User: The target is a SpoOB-type sensor kinase protein from Desmospora: MGKWLYALPIAGWLVVMAVQPWGRNAGLIMALIGWLLLIWCWHRYHVIGQAEKEKQIDRFLRLWSNQRHDWLNHIQVISAYASLEQTEKITAHLQILTSELATEREGAVVKDPSLALFLSTLRMEWIEWKTEVTVSSEVATLGGPAARLVENTLRHMMDWITALAPADGEPGELWIQLEQEGNKGILIRLEGEPETWPTLTESDWSRLRNTITLKKAQLQPQAHGVTVYLPLR

The starting nanobody, numbered sequentially along its chain, is: EVQLVESGGGLVQTGGSLRLSCTASGSLSIFRYMGWYRQVPGTQYELVAGISGDGVTDYEDSVKGRFTISRDNAKNTLYLQMNSLKPEDTGMYYCAGRIPFEAGRSWGQGTQVTVSS

Computed backbone of the complex, before any changes:
Amino acid sequence: MGKWLYALPIAGWLVVMAVQPWGRNAGLIMALIGWLLLIWCWHRYHVIGQAEKEKQIDRFLRLWSNQRHDWLNHIQVISAYASLEQTEKITAHLQILTSELATEREGAVVKDPSLALFLSTLRMEWIEWKTEVTVSSEVATLGGPAARLVENTLRHMMDWITALAPADGEPGELWIQLEQEGNKGILIRLEGEPETWPTLTESDWSRLRNTITLKKAQLQPQAHGVTVYLPLR
Amino acid sequence: EVQLVESGGGLVQTGGSLRLSCTASGSLSIFRYMGWYRQVPGTQYELVAGISGDGVTDYEDSVKGRFTISRDNAKNTLYLQMNSLKPEDTGMYYCAGRIPFEAGRSWGQGTQVTVSS
């Protein structure tokens, strides 16, 4: 709608040129005016185009508000380390940021489409957690039934821990590692912060065990985490 | 926001049965994981039974075999069938559900269950 208002000066100029109310010298002046109008319309169109891009970027950032918060924090930390000339800490922080982006990229690089989509949207689906997913190269090449098993198991693990989390807490960090173990098993490691990891009872562990469909799966509880081993023979 | 309303609580004798209902003001299908929680005043909420979006159920050990969680999407209602009730089952029971992509759980107001000796 606003774009059409910027065409009005050009439309008016075209009408004037069609009537031709002037002599030869005045035609040169009108040509200059036409050039100035084109420059002005190009400038206004460019400004509106940038405003629309900014609106779309802002809408996207609001839809991804929790991840936007993480990205802004990363930028601020890098800026602080740069002003303190601490190159080693900048490098370490960039490795963390690269790991977060690689998790999204490894979700896209993962060969199985369903698993790739699941990992790409996992952070948004359980927004209560600031999740970080690390996927080994062996797991990234999983296909078909194995990929489905990993996806379903991790989904049940996420639902389980989220149902047990405190109702009123700030989001905690949650580290998820998908690794090859031994000779054709997959390890799914879930690790949280001491402050946000819930206090778990034996009944809570039995509940997780009963939701995992692979009966050969092995659970290894940890103080603030759990490892599930899936034999994939 | 979608509201959850519990009903079906009351006073029952040991060994009796109750069926709790949790009705959603909108479509129940927006909740992926739903559960029943109970609380004795002064204690934390305890997850008694849960049901995932794919229908997998889970139960606390003390109620396993006595309680059954189910959902009826046509009626937008989550159920908890409680059999062989014990005095230890007394408490305020809450229905809660989690909507994907939204933080936190939607909670009902609760319904009291009292089991007399």

Every structure and binding outcome here is predicted from a modelled interface rather than measured.

Would the Asp58Ser replacement in CDR2 hurt the binder's grip on the target?

Advisor: Yes, it is predicted to weaken binding greatly. Asp58 forms a salt bridge with target Arg207 and rests against that residue and Thr211. Serine is shorter and neutral, so losing the charge pair is a likely cause, although the mutant has no reliable bound structure to inspect.

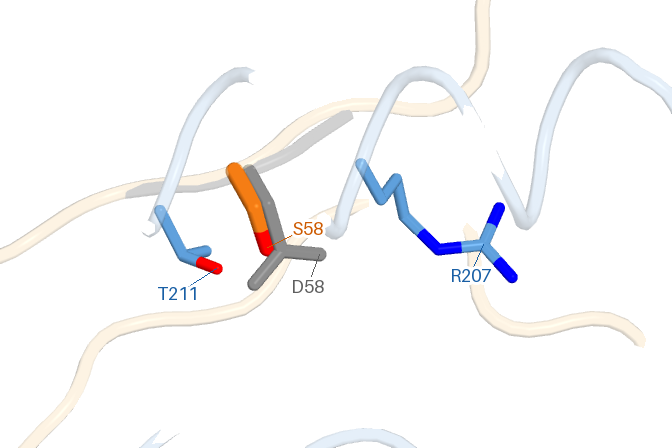
Asp58Ser beside target Arg207 and Thr211, with the old side chain gray, the new one orange and target residues blue. Dashes in these pictures mark polar contacts in a single prediction; the text follows the consensus of the predictions, so the two can differ.

User: True or false: compared with the parent, meaning the best design so far, Arg32Tyr in CDR1 changes predicted binding very little.

Advisor: False; predicted binding deteriorates sharply. Arg32 pairs with target Glu125, though it also lies near the like charge of target Arg155. Tyrosine would remove both attraction and repulsion. Its placement is uncertain, but the result suggests that the attraction matters more.

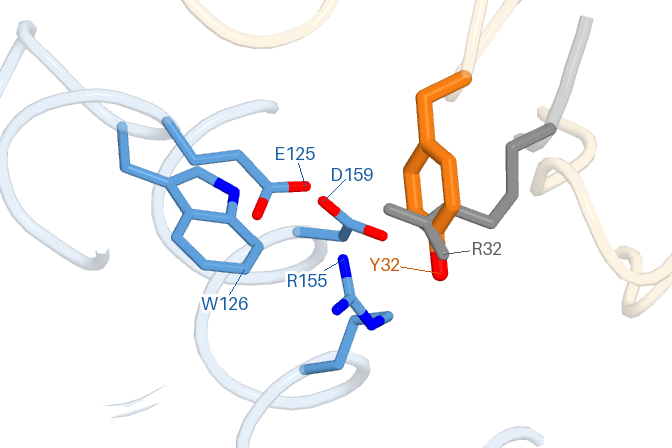
Arg32Tyr with target Glu125, Trp126, Arg155 and Asp159.

User: Would the Tyr33Phe mutant outcompete the parent for the target?

Advisor: No, it is expected to lose by a wide margin. Tyr33, in CDR1, lies against target Asp159 and Ala163. Phenylalanine keeps the ring and drops only the hydroxyl, yet no dependable complex emerges. The hydroxyl seems to matter, but the contacts do not explain why.

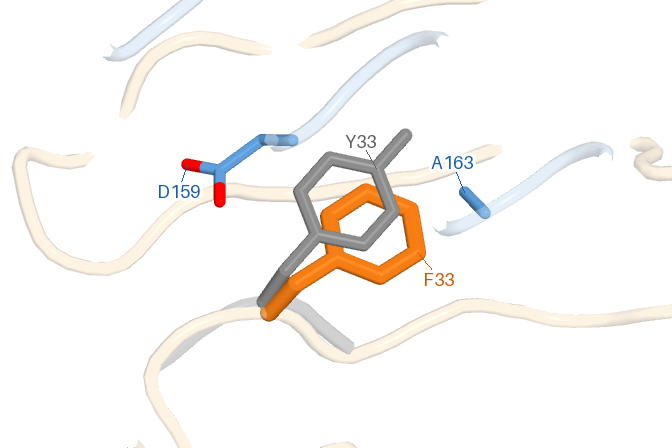
Tyr33Phe overlaid on the parent's pose, near target Asp159 and Ala163.

User: Is Arg98Tyr in CDR3 predicted to bring about stronger binding?

Advisor: No, modelled binding becomes much weaker. Arg98 ties together several target residues, with a hydrogen bond to the Glu125 backbone, a salt bridge to Glu128, and packing against Trp126 and Thr162. The mutant cannot be placed reliably; a rigid, neutral ring probably fails to reproduce that network.

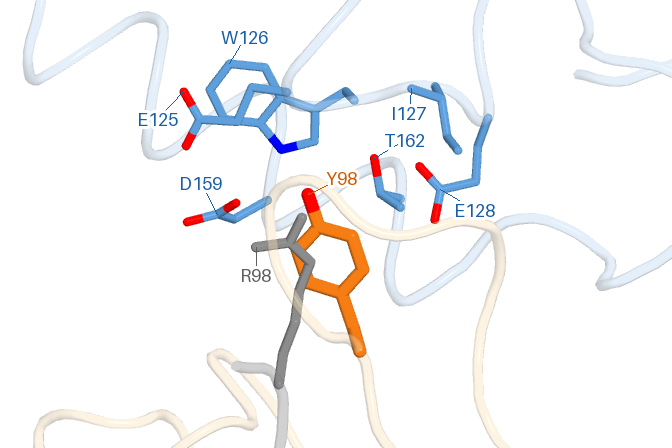
Arg98Tyr among target Glu125, Trp126, Glu128 and Thr162.

User: Would the Ser52His mutant be preferred over the parent for engaging the target?

Advisor: Yes, it is predicted to bind better. Ser52, in CDR2, only grazes target His156 and Asp159. Histidine reaches both and hydrogen-bonds to Asp159, apparently filling a polar gap. Elsewhere, binder Lys64 gains a hydrogen bond to target Asn210, while binder Asp58 loses contact with target Thr211. This mutant becomes the parent.

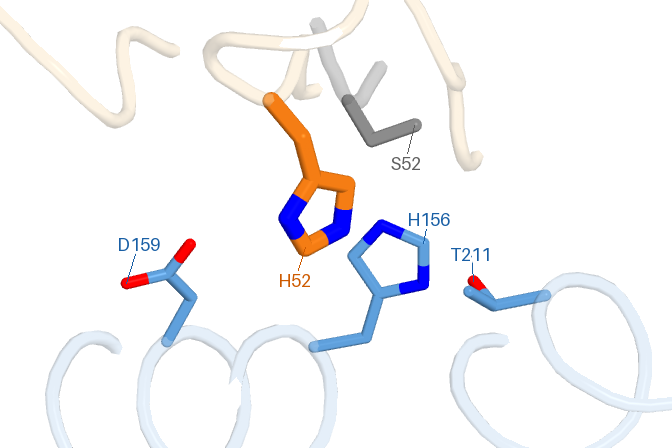
Ser52His with target His156, Asp159 and Thr211.

User: Is weaker binding predicted for Asp58Glu together with Gly104Arg?

Advisor: Yes, far weaker binding is predicted, with no well-defined complex. Glutamate keeps the charge that pairs with target Arg207 but carries it farther out. Gly104, in CDR3, hydrogen-bonds through its backbone to target Glu128, and a bulky arginine could distort that loop. Either replacement could be responsible.

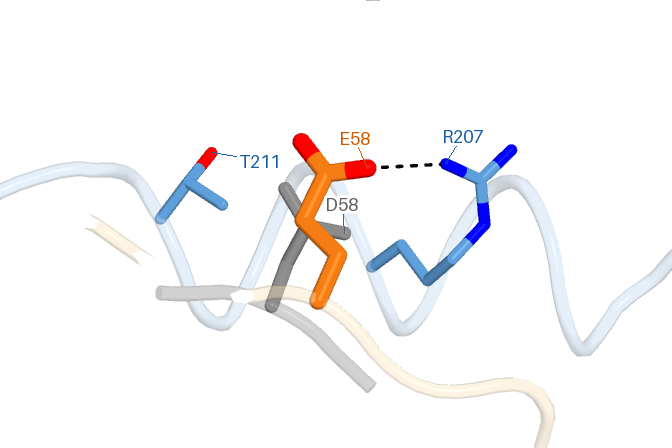
Asp58Glu beside target Arg207 and Thr211.

User: Would Tyr33Asn with Gly104Asp loosen the binder's hold?

Advisor: Yes, the predicted loss is large, and the mutant's position is unresolved. Asparagine lacks the ring that meets target Asp159 and Ala163, while aspartate at 104 would put a negative charge near target Glu128. Both are plausible liabilities, and their effects cannot be separated.

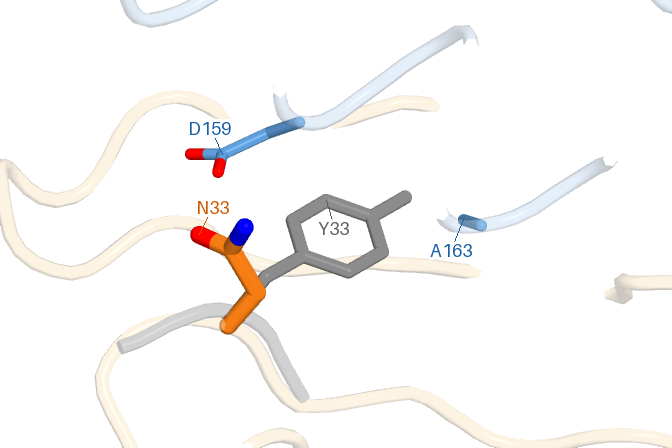
Tyr33Asn overlaid on the parent's pose, near target Asp159 and Ala163.

User: True or false: Arg98Lys with Glu102Leu, both in CDR3, makes little difference to modelled binding.

Advisor: False; computed binding is weaker. Lys98 keeps the salt bridge to target Glu128 but loses arginine's contacts with Glu125, Trp126 and Thr162. Leu102, like the glutamate before it, only brushes target Ile127 and Glu128, and it no longer reaches Arg62. Binder Arg32 gains packing against target Glu125 and Trp126, without offsetting the loss. Charge alone may be insufficient at 98, though Leu102 could contribute.

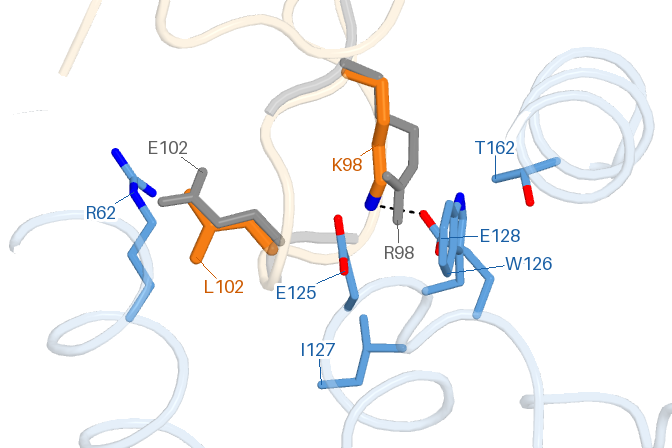
Arg98Lys and Glu102Leu with target Arg62, Glu125, Trp126, Ile127, Glu128 and Thr162.

User: Would Arg98His outcompete the parent?

Advisor: No, it is predicted to lose badly, with no trustworthy bound arrangement. Histidine is shorter than arginine and mostly neutral. In this parent, it probably cannot maintain the links to target Glu125, Trp126 and Glu128.

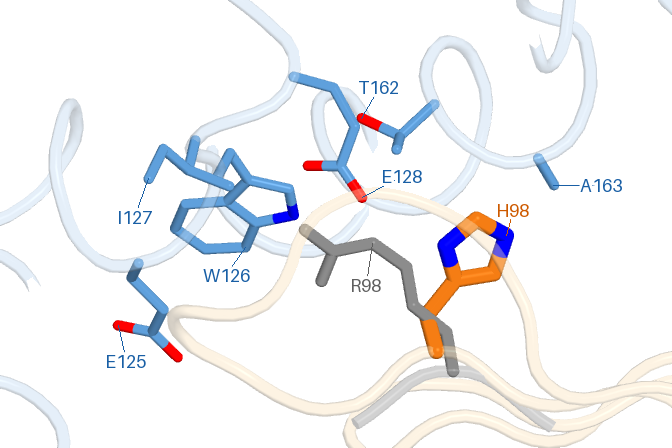
Arg98His among target Glu125, Trp126, Glu128 and Thr162.

User: Are Asp54Asn and Ala103Ile together expected to strengthen binding?

Advisor: No, predicted binding falls steeply. Asp54, in CDR2, hydrogen-bonds to target His156, and neutral asparagine may be a poorer partner. Ala103, in CDR3, skims target Ile127 and Glu128, where branched isoleucine might fit awkwardly. Without a reliable mutant structure, both explanations remain open.

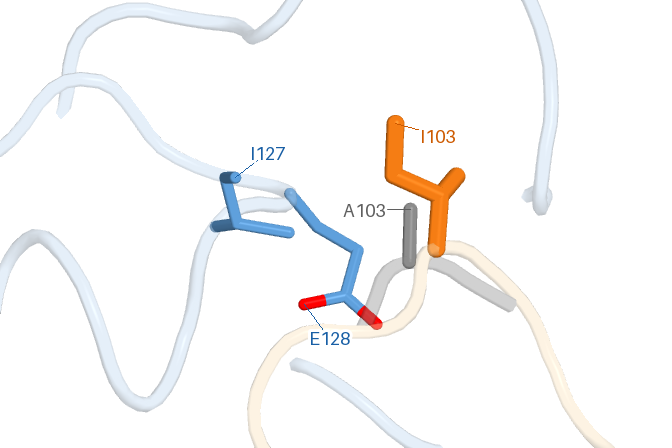
Ala103Ile overlaid on the parent's pose, near target Ile127 and Glu128.

User: Would a mutant with Ser29Ala and Asp54Thr be preferred over the parent?

Advisor: No, the parent is expected to bind much better, and the mutant's placement is unclear. Ser29, in CDR1, has no consistent target contact, so suspicion falls on disturbing the bond from Asp54 to target His156. However, neither replacement is examined alone.

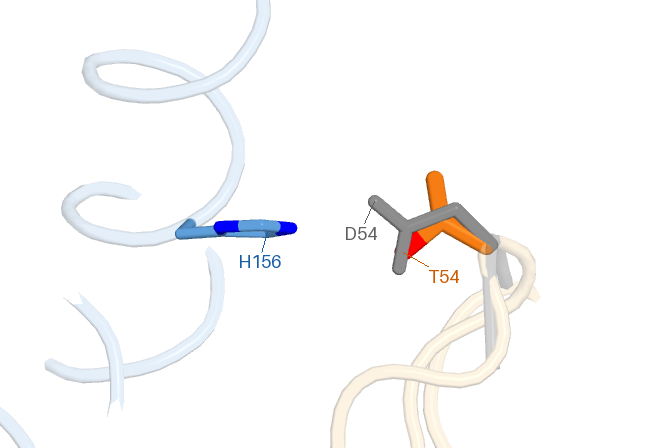
Asp54Thr overlaid on the parent's pose, beside target His156.

User: Would Gly53Ser with Arg98His be expected to bind less well than the parent?

Advisor: No, much better binding is predicted, and both replacements are carried forward. Position 53, in CDR2, makes no lasting target contact before or after. His98 stays against target Thr162 and hydrogen-bonds to Glu128, giving up arginine's other interactions. Binder Arg32 takes these over: the hydrogen bond to the target's Glu125 backbone, the packing against Trp126 and the salt bridge to Glu128. It also leaves its Glu125 salt bridge and its unfavorable position near Arg155. The bond from binder Lys64 to target Asn210 disappears.

Because Arg98His alone fares badly in the same parent, Ser53 makes the difference here, perhaps by shaping the loops so that Arg32 can shift. Whether it would help alone is unknown.

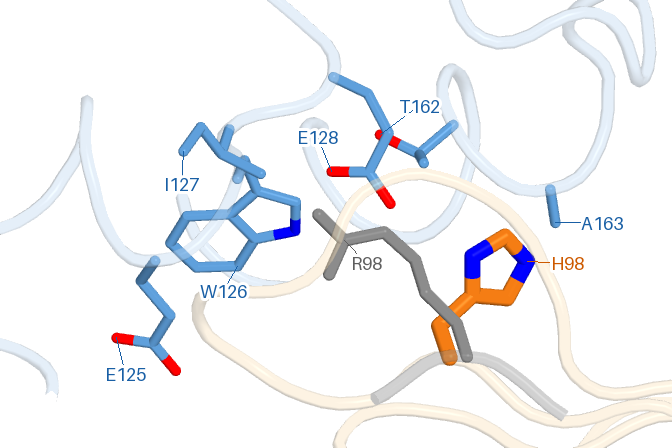
Arg98His with target Glu125, Trp126, Glu128 and Thr162.

User: Would Ser27Met with Asp58Tyr hurt the binder's grip?

Advisor: Yes, modelled binding is far weaker, with no settled complex. Ser27, in CDR1, does not consistently touch the target, whereas tyrosine at 58 removes the charge that pairs with target Arg207. That fits the other losses involving position 58, although methionine may play a part.

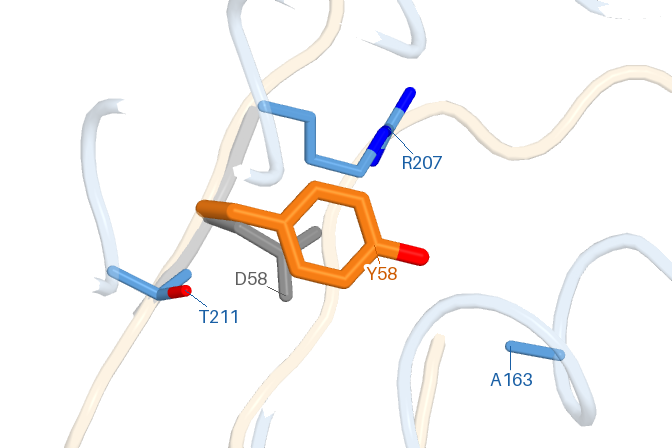
Asp58Tyr overlaid on the parent's pose, near target Ala163, Arg207 and Thr211.

User: True or false: Pro100Tyr with Ala103Asn, both in CDR3, leaves computed binding nearly unchanged.

Advisor: False; predicted binding improves, and this mutant becomes the parent. Tyr100 rests against target Glu125 as proline does, while Asn103 packs against target Glu128, which alanine hardly reaches. Binder Phe101 loses its backbone hydrogen bond with Glu125. Larger, uncharged polar side chains may suit this acidic patch, but neither replacement can be credited alone.

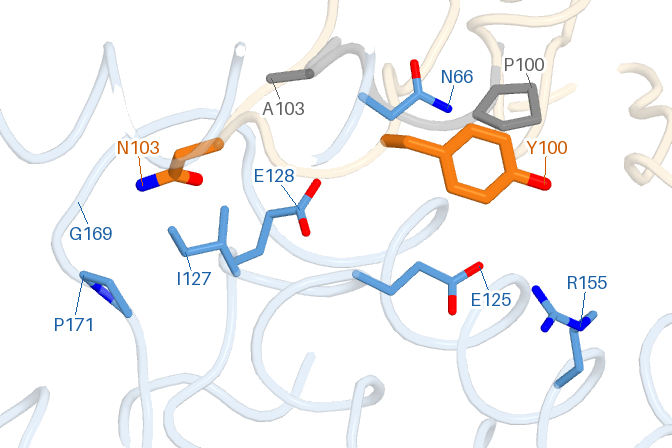
Pro100Tyr and Ala103Asn with target residues including Glu125, Ile127 and Glu128.

User: Would the Arg32Ser mutant outcompete this parent?

Advisor: No, it is expected to fall far behind. Arg32 now bonds to the target's Glu125 backbone, lies against Trp126, and forms salt bridges with Glu128 and Asp159. Serine has neither the reach nor the charge for this, which probably explains why no convincing complex emerges.

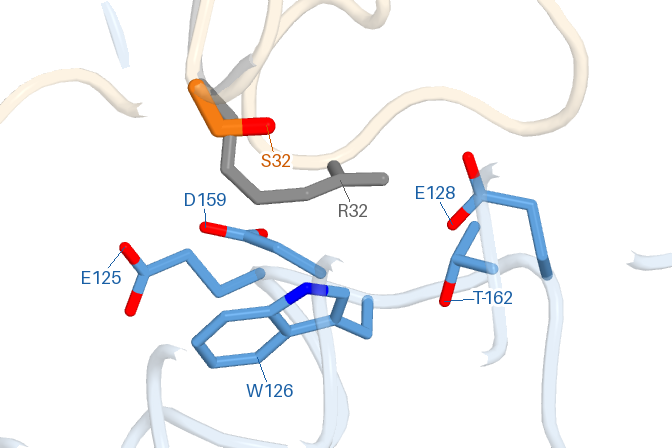
Arg32Ser overlaid on the parent's pose, among target Glu125, Trp126, Glu128 and Asp159.

User: Is Ser29Gln expected to produce stronger binding?

Advisor: No; predicted binding roughly matches the parent's, so the parent stays. Neither side chain holds a stable target contact, suggesting some tolerance at this CDR1 position. Binder Phe101 loses contact with target Asn66 at little apparent cost.

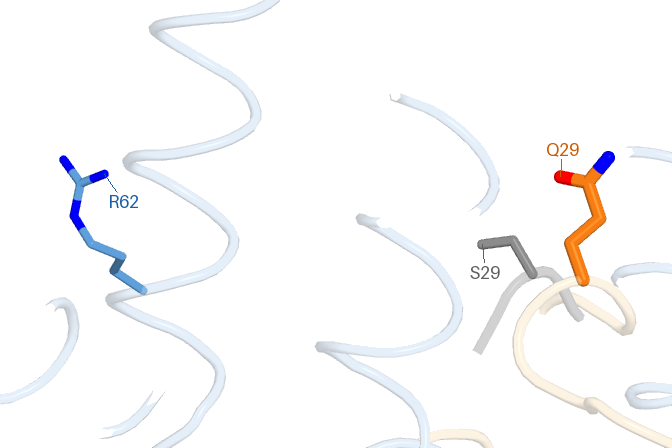
Ser29Gln with target Arg62.

User: Which design is best overall, and what does this target want from a binder?

Advisor: The best carries Ser52His, Gly53Ser, Arg98His, Pro100Tyr and Ala103Asn. Its interface is confidently modelled, and it is predicted to bind far better than the starting nanobody.

Its sequence is: EVQLVESGGGLVQTGGSLRLSCTASGSLSIFRYMGWYRQVPGTQYELVAGIHSDGVTDYEDSVKGRFTISRDNAKNTLYLQMNSLKPEDTGMYYCAGHIYFENGRSWGQGTQVTVSS

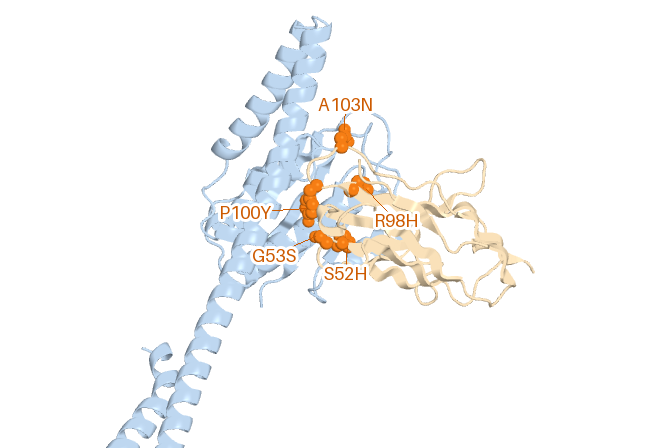
The final complex, with the target pale blue, the binder pale orange and side chains that differ from the start as orange spheres.

The predictions favor two charged anchors on the binder: Arg32, reaching target Glu128 and Asp159, and the short acidic Asp58, facing target Arg207. Along the target helix bearing His156, Asp159 and Ala163, they favor polar rings at binder positions 33 and 52, tyrosine and histidine respectively, and probably aspartate at 54.

In CDR3, they favor His98 against target Thr162, provided Ser53 accompanies it, and the uncharged polar pair Tyr100 and Asn103 against target Glu125 and Glu128. Binder Tyr37, Leu47, Val56, Glu60, Asp61, Phe101 and Arg105 also contact the target, but their preferences are untested.

The predictions argue against removing either charged anchor or assuming that a conservative replacement such as Tyr33Phe is harmless. They also suggest caution with charged side chains at binder position 104, although that evidence comes only from paired replacements.